# Editing an antibody against a MOSC domain-containing protein

The target was a MOSC domain-containing protein from Eubacteriales: MWIVQGISKKKDDVWKNHQEIFLQTSKDENISLITSKGYDSLTQDIIKGFCHFKFKANFVIKGIDLEKITINTLLTIGDAVIKITEIEKKCHQQCPAFTKNHSCTLGQQIFFGKVVQEGLVKKGAKVNI

The starting antibody Fv, with its heavy (H:) and light (L:) chains each numbered sequentially: VH: DVQLQESGPSLVKPSQTLSLTCSVTGDSLHSKHVSWIRKFPGNRLEYMGYVTASGYTKYNPSLKSRISITRDTSKNQYYLDLNSVTTEDTATYYCANGVLFYWGQGTLVTVSA VL: DIVLTQSPATLSVTPGNSVSLSCRASQSIDDHLHWYQQKSHESPRLLIKFANILDSGIPSRFSGSGSGTDFTLSINSVETEDFGMYFCQQFYSSNRTFGGGTKLEIK

Backbone model:
């Protein structure tokens, strides 16, 4: 099943981990999400690019089937609903991870959305479409 | 699909509490978040508030002192209580899922002496 | 809070002609607007999600456009079953609001 594995949010230029957050429609306009596979890649990839150093996820989602996620998918996450606005983060051509072996696959594990139904999200919450 | 159905009295006297039940059936990932909306004579719609599966509530400020929205997750039922009603509370009351994609059929409640 | 102003209040049209219904928000609401149809003695029926996404099962003669403060629902070649009330609804704030409605009626 699809489960919230991790929650983080930036406040005062500092990212902090949380056990829960309350998502709001007017304030949470650009929610970042990453699969568990992508999250492991952030620290474990040998060749690291800009995304490895700069990208921070609001949510790490365990078990998610990316084939089911498209633009405008409504993702229920805890009590909240997020509309997916972007799938696959695109890398810059000058990214250090963009080498002869070439496509940085980390971006395929990253997606974004905006909150369309506010609500509480806890670690361990179910995620559904 | 989700089905929502309102039930309760069709007539309530002024100063009493209007109490309605929303029964939710069907497979819906959004059914755990229920909103109440009412339509006045003259076709004006008013959002009243919602309750989430975790029990968090948010109410229209104009109703804040009189409204209570609760739920019983074991019965998949959601409740609206509106205290101290007047004839101005005469309306058709709807429940809907949190994103307002699925609405109940509505129930007319008349407040009259 | 966020006021939605729909115009016109009543729109008379001969079947087969096309119409546009306006919804103006008192502040920017991005694309956080839905359109509903409501016929006499029925519940509201969702037509357009997020300003421009047609809901499943809604005829393609319906379309939505706009973002920010100005939104339009268009109906190409109005059919007799399209007559009724049309409402816009914002969900940008938790205190959701509806427009006053546009009545679409036979000319």
């Amino acid at each position: 099943m699809w489960i919230v594995q991790g929650i983080s949010k930036k406040k005062d230029d500092v990212w902090k981990n949380h056990q829960e957050i309350f998502l709001q429609t007017s304030k949470d306009e650009n929610i970042s999400l990453i699969t568990s596979k992508g999250y492991d890649s952030l620290t474990q990839d040998i060749i690291k690019g800009f995304c490895h150093f700069k990208f921070k996820a609001n949510f790490v989602i365990k078990g998610i089937d990316l084939e089911k996620i498209t633009i405008n998918t409504l993702l229920t996450i805890g009590d909240a609903v997020i509309k997916i606005t972007e799938i696959e983060k695109k890398c810059h051509q000058q990214c250090p991870a963009f080498t002869k072996n070439h496509s940085c696959t980390l971006g395929q594990q990253i997606f974004f959305g905006k909150v369309v139904q506010e609500g509480l999200v806890k670690k361990g919450a179910k995620v559904n479409i | 699909d989700v089905q929502l159905q309102e039930s309760g009295p069709s007539l309530v006297k002024p100063s009493q509490t209007l109490s309605l039940t929303c029964s939710v059936t069907g497979d819906s990932l959004h059914s755990k978040h229920v909103s109440w909306i009412r339509k006045f004579p003259g076709n004006r719609l008013e959002y009243m508030g919602y309750v989430t599966a975790s029990g968090y509530t948010k109410y229209n400020p104009s109703l804040k002192s009189r409204i209570s929205i609760t739920r019983d997750t074991s019965k998949n039922q959601y409740y609206l209580d509106l205290n101290s009603v007047t004839t101005e509370d005469t309306a058709t009351y709807y429940c809907a899922n949190g994103v307002l994609f699925y609405w109940g059929q509505g129930t007319l409640v008349t407040v009259s002496a | 809070d966020i006021v939605l102003t729909q115009s016109p209040a009543t729109l008379s049209v001969t079947p087969g002609n096309s119409v546009s219904l306006s919804c103006r928000a008192s502040q920017s609401i991005d694309d956080h607007l839905h359109w509903y149809q409501q016929k006499s003695h029925e519940s509201p029926r969702l037509l357009i999600k997020f300003a421009n996404i047609l809901d499943s099962g809604i005829p393609s003669r319906f379309s939505g456009s706009g973002s920010g403060t100005d939104f339009t629902l268009s109906i190409n070649s109005v059919e007799t079953e399209d007559f009724g009330m049309y409402f816009c609804q914002q969900f940008y704030s938790s205190n959701r609001t509806f427009g006053g409605g546009t009545k679409l009626e036979i000319k």

Every structure and binding outcome here was predicted, and none was measured.

1. Carrying L:Y92F, the binder was predicted to bind like the running best, which remained the starting design. In CDR-L3, phenylalanine kept the backbone hydrogen bond to target T25 and the packing against S26, so the tyrosine hydroxyl seemed dispensable.

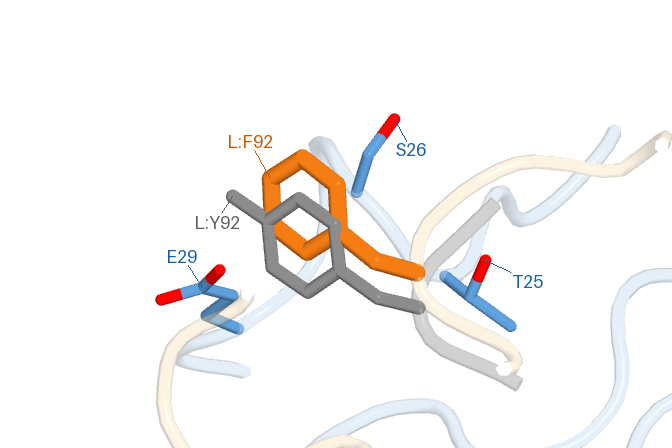
L:Y92F near target T25, S26 and E29, with the old side chain gray, the new one orange and target residues blue. Dashes in these pictures mark polar contacts in a single prediction; the discussion ignores those that don't recur across predictions.

2. A variant carrying H:Y50K and H:T52N fell far short of the running best in predicted binding. In CDR-H2, H:Y50 had hydrogen-bonded to and rested against target E118, while H:T52 did the same with D79. The variant could not be placed reliably on the target, and neither edit could be singled out.

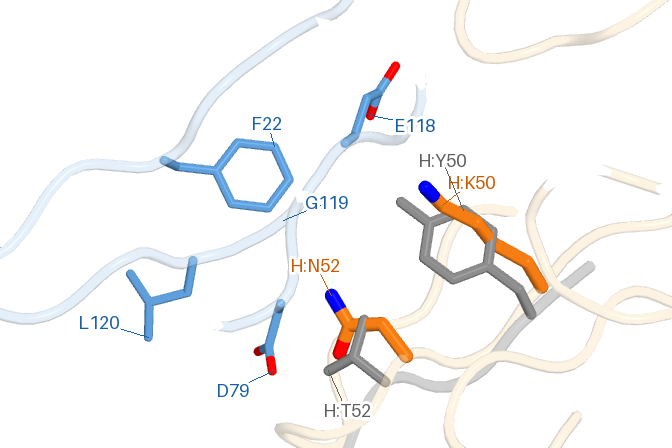
H:Y50K and H:T52N near target F22, D79 and E118.

3. As modelled, H:T52Y with H:Y56I was a large loss for binding. These CDR-H2 edits put a bulky ring beside target D79 and removed the one lying against F22. Crowding or lost aromatic packing could have been responsible, but no dependable complex emerged to show which.

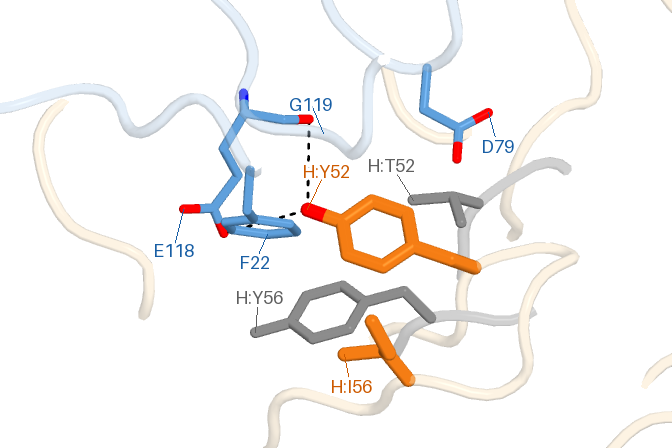
H:T52Y and H:Y56I near target F22, D79 and E118.

4. With H:H33Y and H:S54Y installed, the binder was expected to be far inferior. H:H33 in CDR-H1 had packed against and hydrogen-bonded to target Q117, and H:S54 in CDR-H2 had hydrogen-bonded to D79. With both enlarged, the binder's position became uncertain.

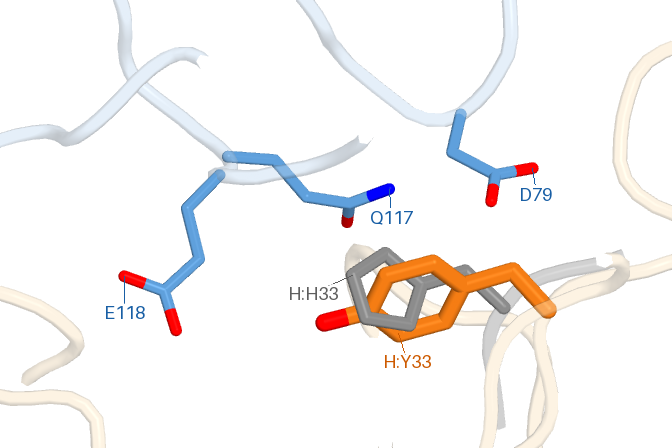
H:H33Y near target D79, Q117 and E118.

5. Carrying H:H33T and H:S54Y, the binder was predicted to bind about as well as the running best, which stayed in place. The short threonine only grazed target D79 and Q117. H:Y54 lay against D79, L120 and K122, and its backbone hydrogen-bonded to D79, as did that of H:A53. Only position 33 differed from variant 4, so threonine evidently suited this combination better than tyrosine.

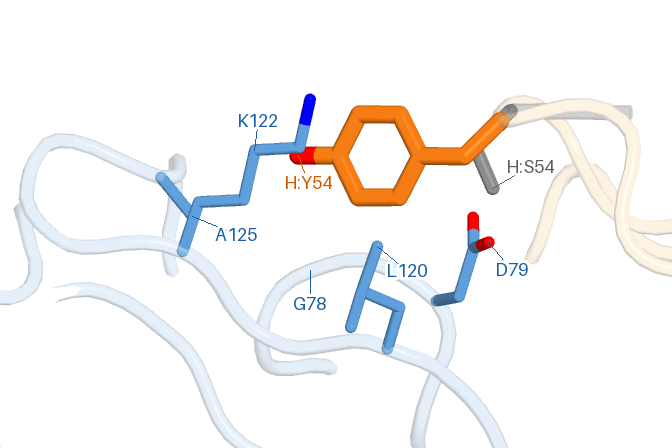
H:S54Y near target D79, L120 and K122.

6. The variant carrying L:F50L badly underperformed the running best in computed binding. The CDR-L2 phenylalanine had covered target L74, K83 and V116, a strand surface offering hydrophobic side chains and a lysine's long carbon stem. Leucine is also hydrophobic, yet it yielded no trustworthy complex, suggesting that shape mattered too.

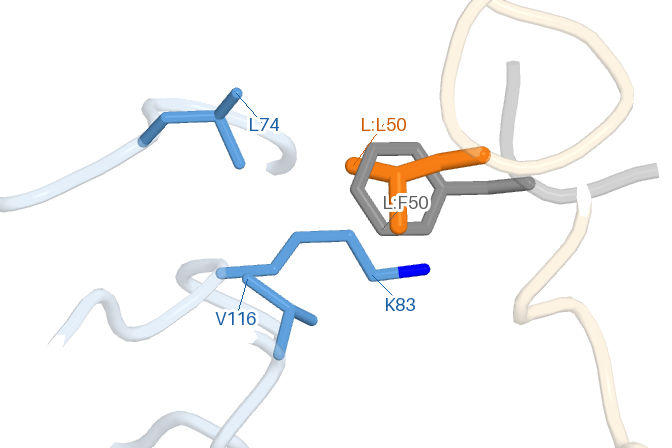
L:F50L near target L74, K83 and V116.

7. By the prediction, H:G98E with L:F50Q was a heavy loss for binding. H:G98 in CDR-H3 had only brushed target Q117. Glutamate added bulk and charge there, while glutamine brought a polar group to the L74 and V116 patch. Either might have hurt, and the model settled on no clear arrangement.

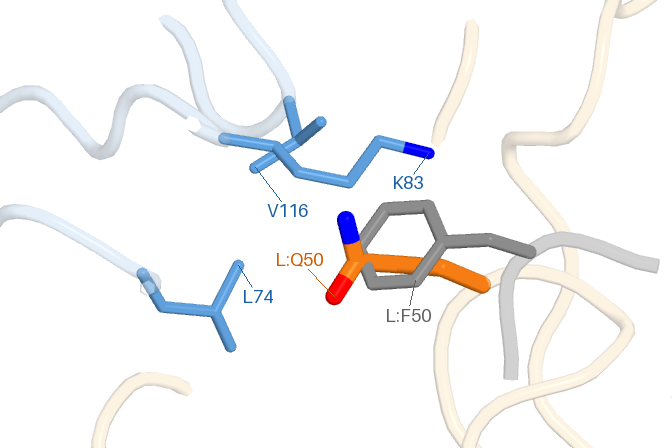
L:F50Q near target L74, K83 and V116.

8. With H:Y50K installed alone, the binder was predicted to be much weaker and could not be positioned with confidence. Lysine might seem a natural partner for target E118, but a flexible charged chain apparently could not replace tyrosine's packing and hydrogen bond. This edit alone could account for the result of variant 2.

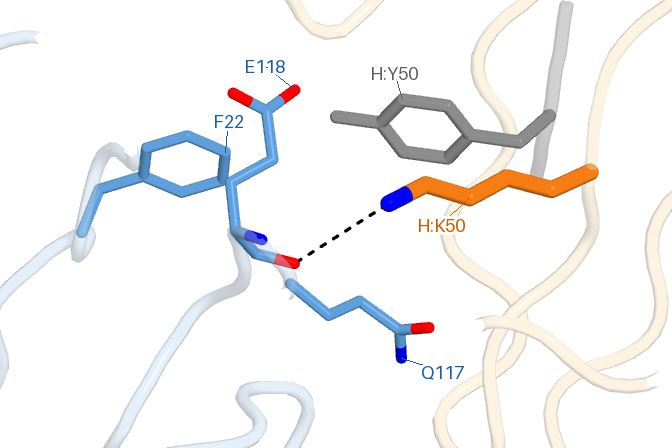
H:Y50K near target F22, Q117 and E118.

9. Carrying L:D31Y and L:Y92V, the binder was expected to bind far worse than the running best. The first edit removed CDR-L1's acidic partner for target K83 and K114 at position 31, and the second removed the ring against S26. Both were plausible costs, but without a reliable structure they could not be separated.

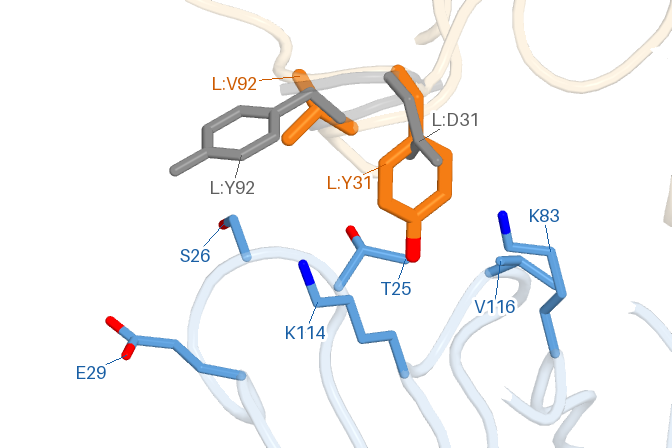
L:D31Y and L:Y92V near target S26, K83 and K114.

10. The variant carrying H:T52A outperformed the running best in predicted binding and replaced it. Alanine gave up threonine's hydrogen bond and hardly reached target D79. Elsewhere, H:K58 gained a salt bridge to E118, L:S94 a hydrogen bond to E118, and L:F91 a backbone hydrogen bond to T25. The smaller residue may have let the antibody settle into a better fit.

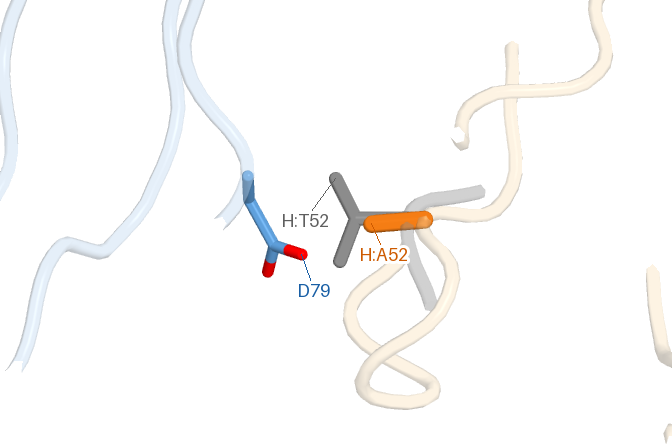
H:T52A near target D79.

11. In the model, H:K58R with L:D30W was a gain for binding, and both were carried forward. Arginine kept the CDR-H2 salt bridge to target E118. In CDR-L1, L:D30 had paired with K114 but also sat near the like-charged E29, whereas tryptophan packed against S26 and E29. Trading repulsion for packing could have helped, though neither edit was tried alone.

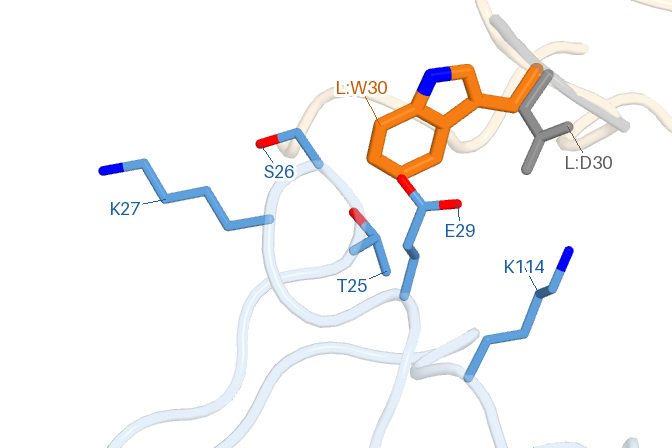
L:D30W near target S26, E29 and K114.

12. With H:L29G and H:S54Y installed, the binder was predicted to be inferior. H:L29 in CDR-H1 had packed against target I129 and made a backbone hydrogen bond to T76, which glycine scarcely touched. H:Y54 exchanged serine's hydrogen bond to D79 for packing on D79 and L120, and H:Y56 also reached L120. These additions apparently did not offset the losses.

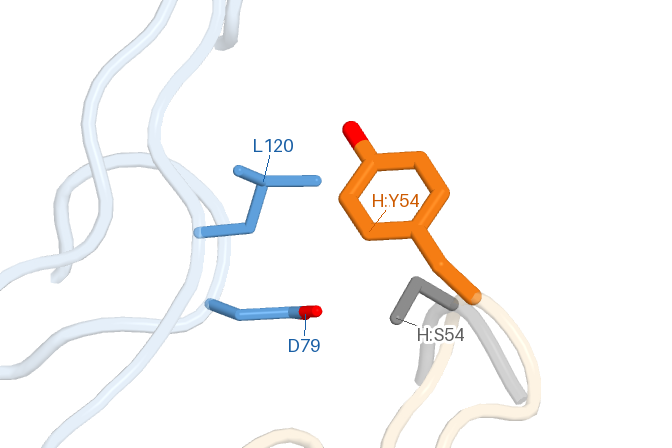
H:S54Y near target D79 and L120.

13. Carrying H:H33Y and L:F50V, the binder was computed to bind worse than the running best. Tyrosine still packed on target Q117 but lost histidine's hydrogen bonds to Q117 and the D79 backbone. Valine reached K83 and V116 but not L74. H:L29 also lost its bond to T76. New contacts from L:K49 to L74 and L:D31 to K83 seemed not to compensate.

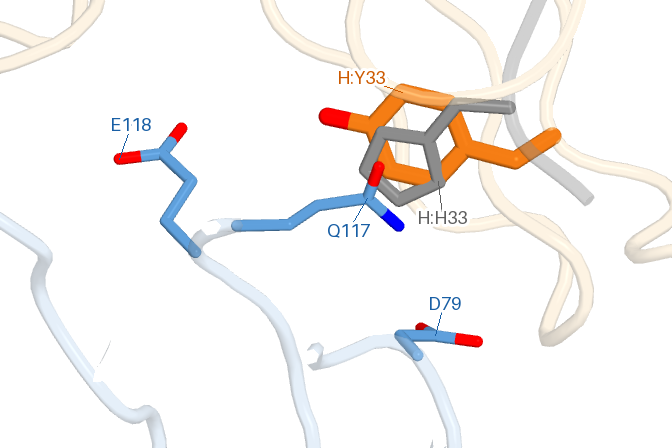
H:H33Y near target D79, Q117 and E118.

14. A variant carrying H:V99L and L:H32N surpassed the running best in predicted binding and took its place. In CDR-H3, the longer leucine shifted its packing from target Q117 to the hydrophobic V116 while keeping the backbone hydrogen bond to Q117. In CDR-L1, asparagine gave up histidine's contacts with T25 and hydrogen-bonded to K114. Either new pairing might explain the gain, which came despite H:L29 losing its bond to T76.

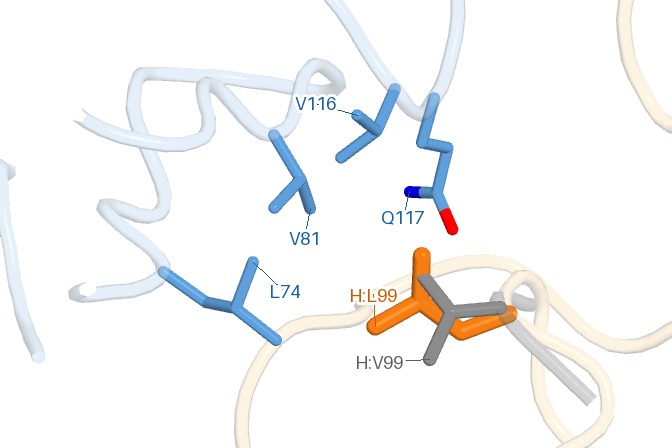
H:V99L near target V116 and Q117.

15. As predicted, L:I53L was a non-event for binding, and it was not kept. Both side chains packed against target N72 from CDR-L2, suggesting that this spot cared little about where the chain branched.

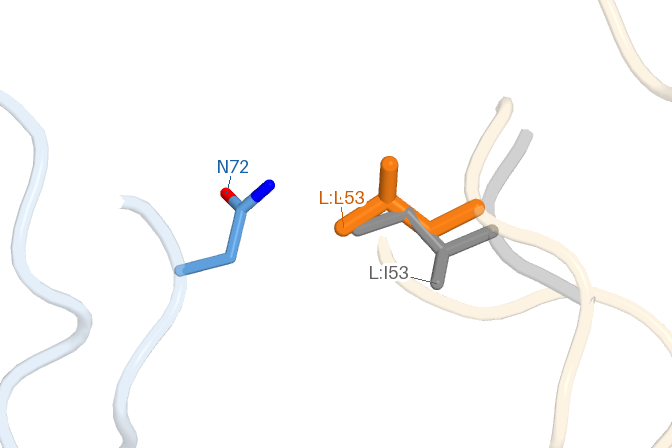
L:I53L near target N72.

16. With H:S31M and L:S94V installed, the binder was expected to be weaker. The serines, in CDR-H1 and CDR-L3, had hydrogen-bonded to target Q117 and E118 respectively. Methionine found no stable contact, and valine merely packed on E118. Although H:K32 gained packing on T76 and H:H33 on E118, these polar target residues seemed to prefer hydroxyl partners.

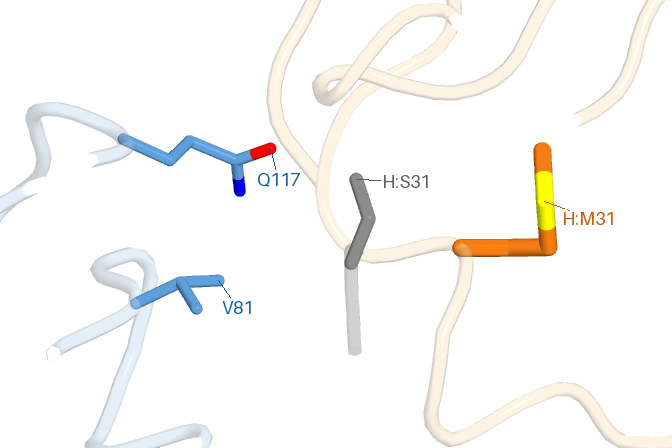
H:S31M near target V81 and Q117.

17. Carrying H:R58Y and L:F50I, the binder was predicted to bind like the running best and did not replace it. Tyrosine lost the salt bridge to target E118, and isoleucine held K83 and V116 but not L74. Compensation may have come from an L:D31 salt bridge to K83, H:L99 packing on Q117 and an H:S54 backbone hydrogen bond to D79. The contacts did not explain why isoleucine was tolerated here when leucine had fared so poorly in variant 6.

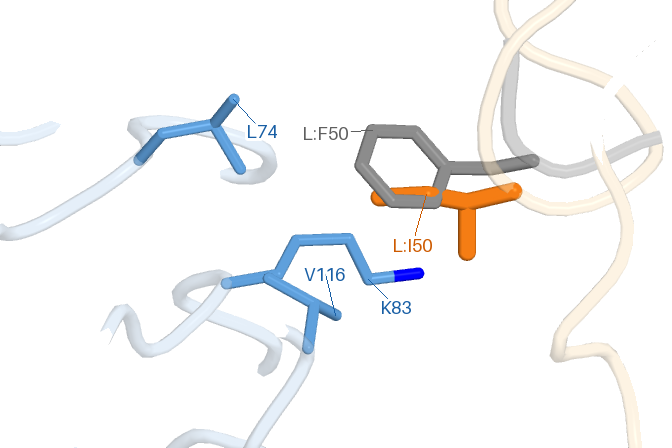
L:F50I near target L74, K83 and V116.

The overall best was variant 14, which combined H:T52A, H:K58R, H:V99L, L:D30W and L:H32N. It was predicted to bind far better than the start, with a confidently modelled interface.

Its sequence: VH: DVQLQESGPSLVKPSQTLSLTCSVTGDSLHSKHVSWIRKFPGNRLEYMGYVAASGYTRYNPSLKSRISITRDTSKNQYYLDLNSVTTEDTATYYCANGLLFYWGQGTLVTVSA VL: DIVLTQSPATLSVTPGNSVSLSCRASQSIWDNLHWYQQKSHESPRLLIKFANILDSGIPSRFSGSGSGTDFTLSINSVETEDFGMYFCQQFYSSNRTFGGGTKLEIK

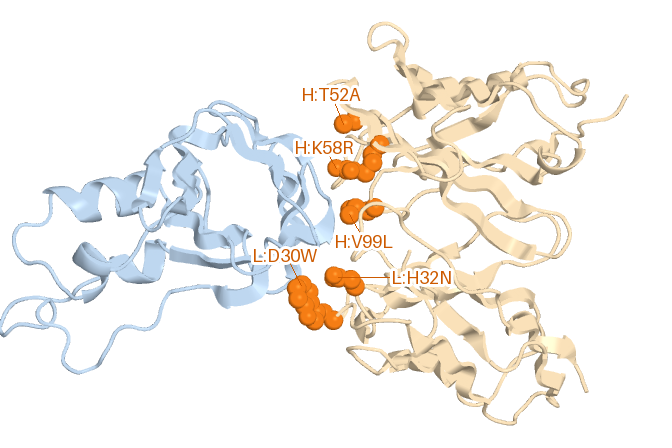
The final complex, with the target pale blue, the binder pale orange and side chains that differ from the start as orange spheres.

The predictions favored hydrophobic cover for the target's L74 and V116, supplied by L:F50, L:F91, H:L99 and H:F101. Around that patch, they favored polar partners: H:S31 and H:H33 for Q117, H:S54 for D79, and H:Y50, H:R58 and L:S94 for E118. Target K114 was served by the acidic L:D31 and the amide of L:N32. Aromatic rings completed the interface, with H:Y56 on F22, L:W30 on S26 and E29, and either tyrosine or phenylalanine at L:92 on S26.

The clearest single-edit lessons were to keep H:52 small and to avoid lysine at H:50 and leucine at L:50. Paired edits argued more tentatively against tyrosine at H:33, an acid at L:30 beside target E29, and hydrophobic replacements for the serines facing Q117 and E118.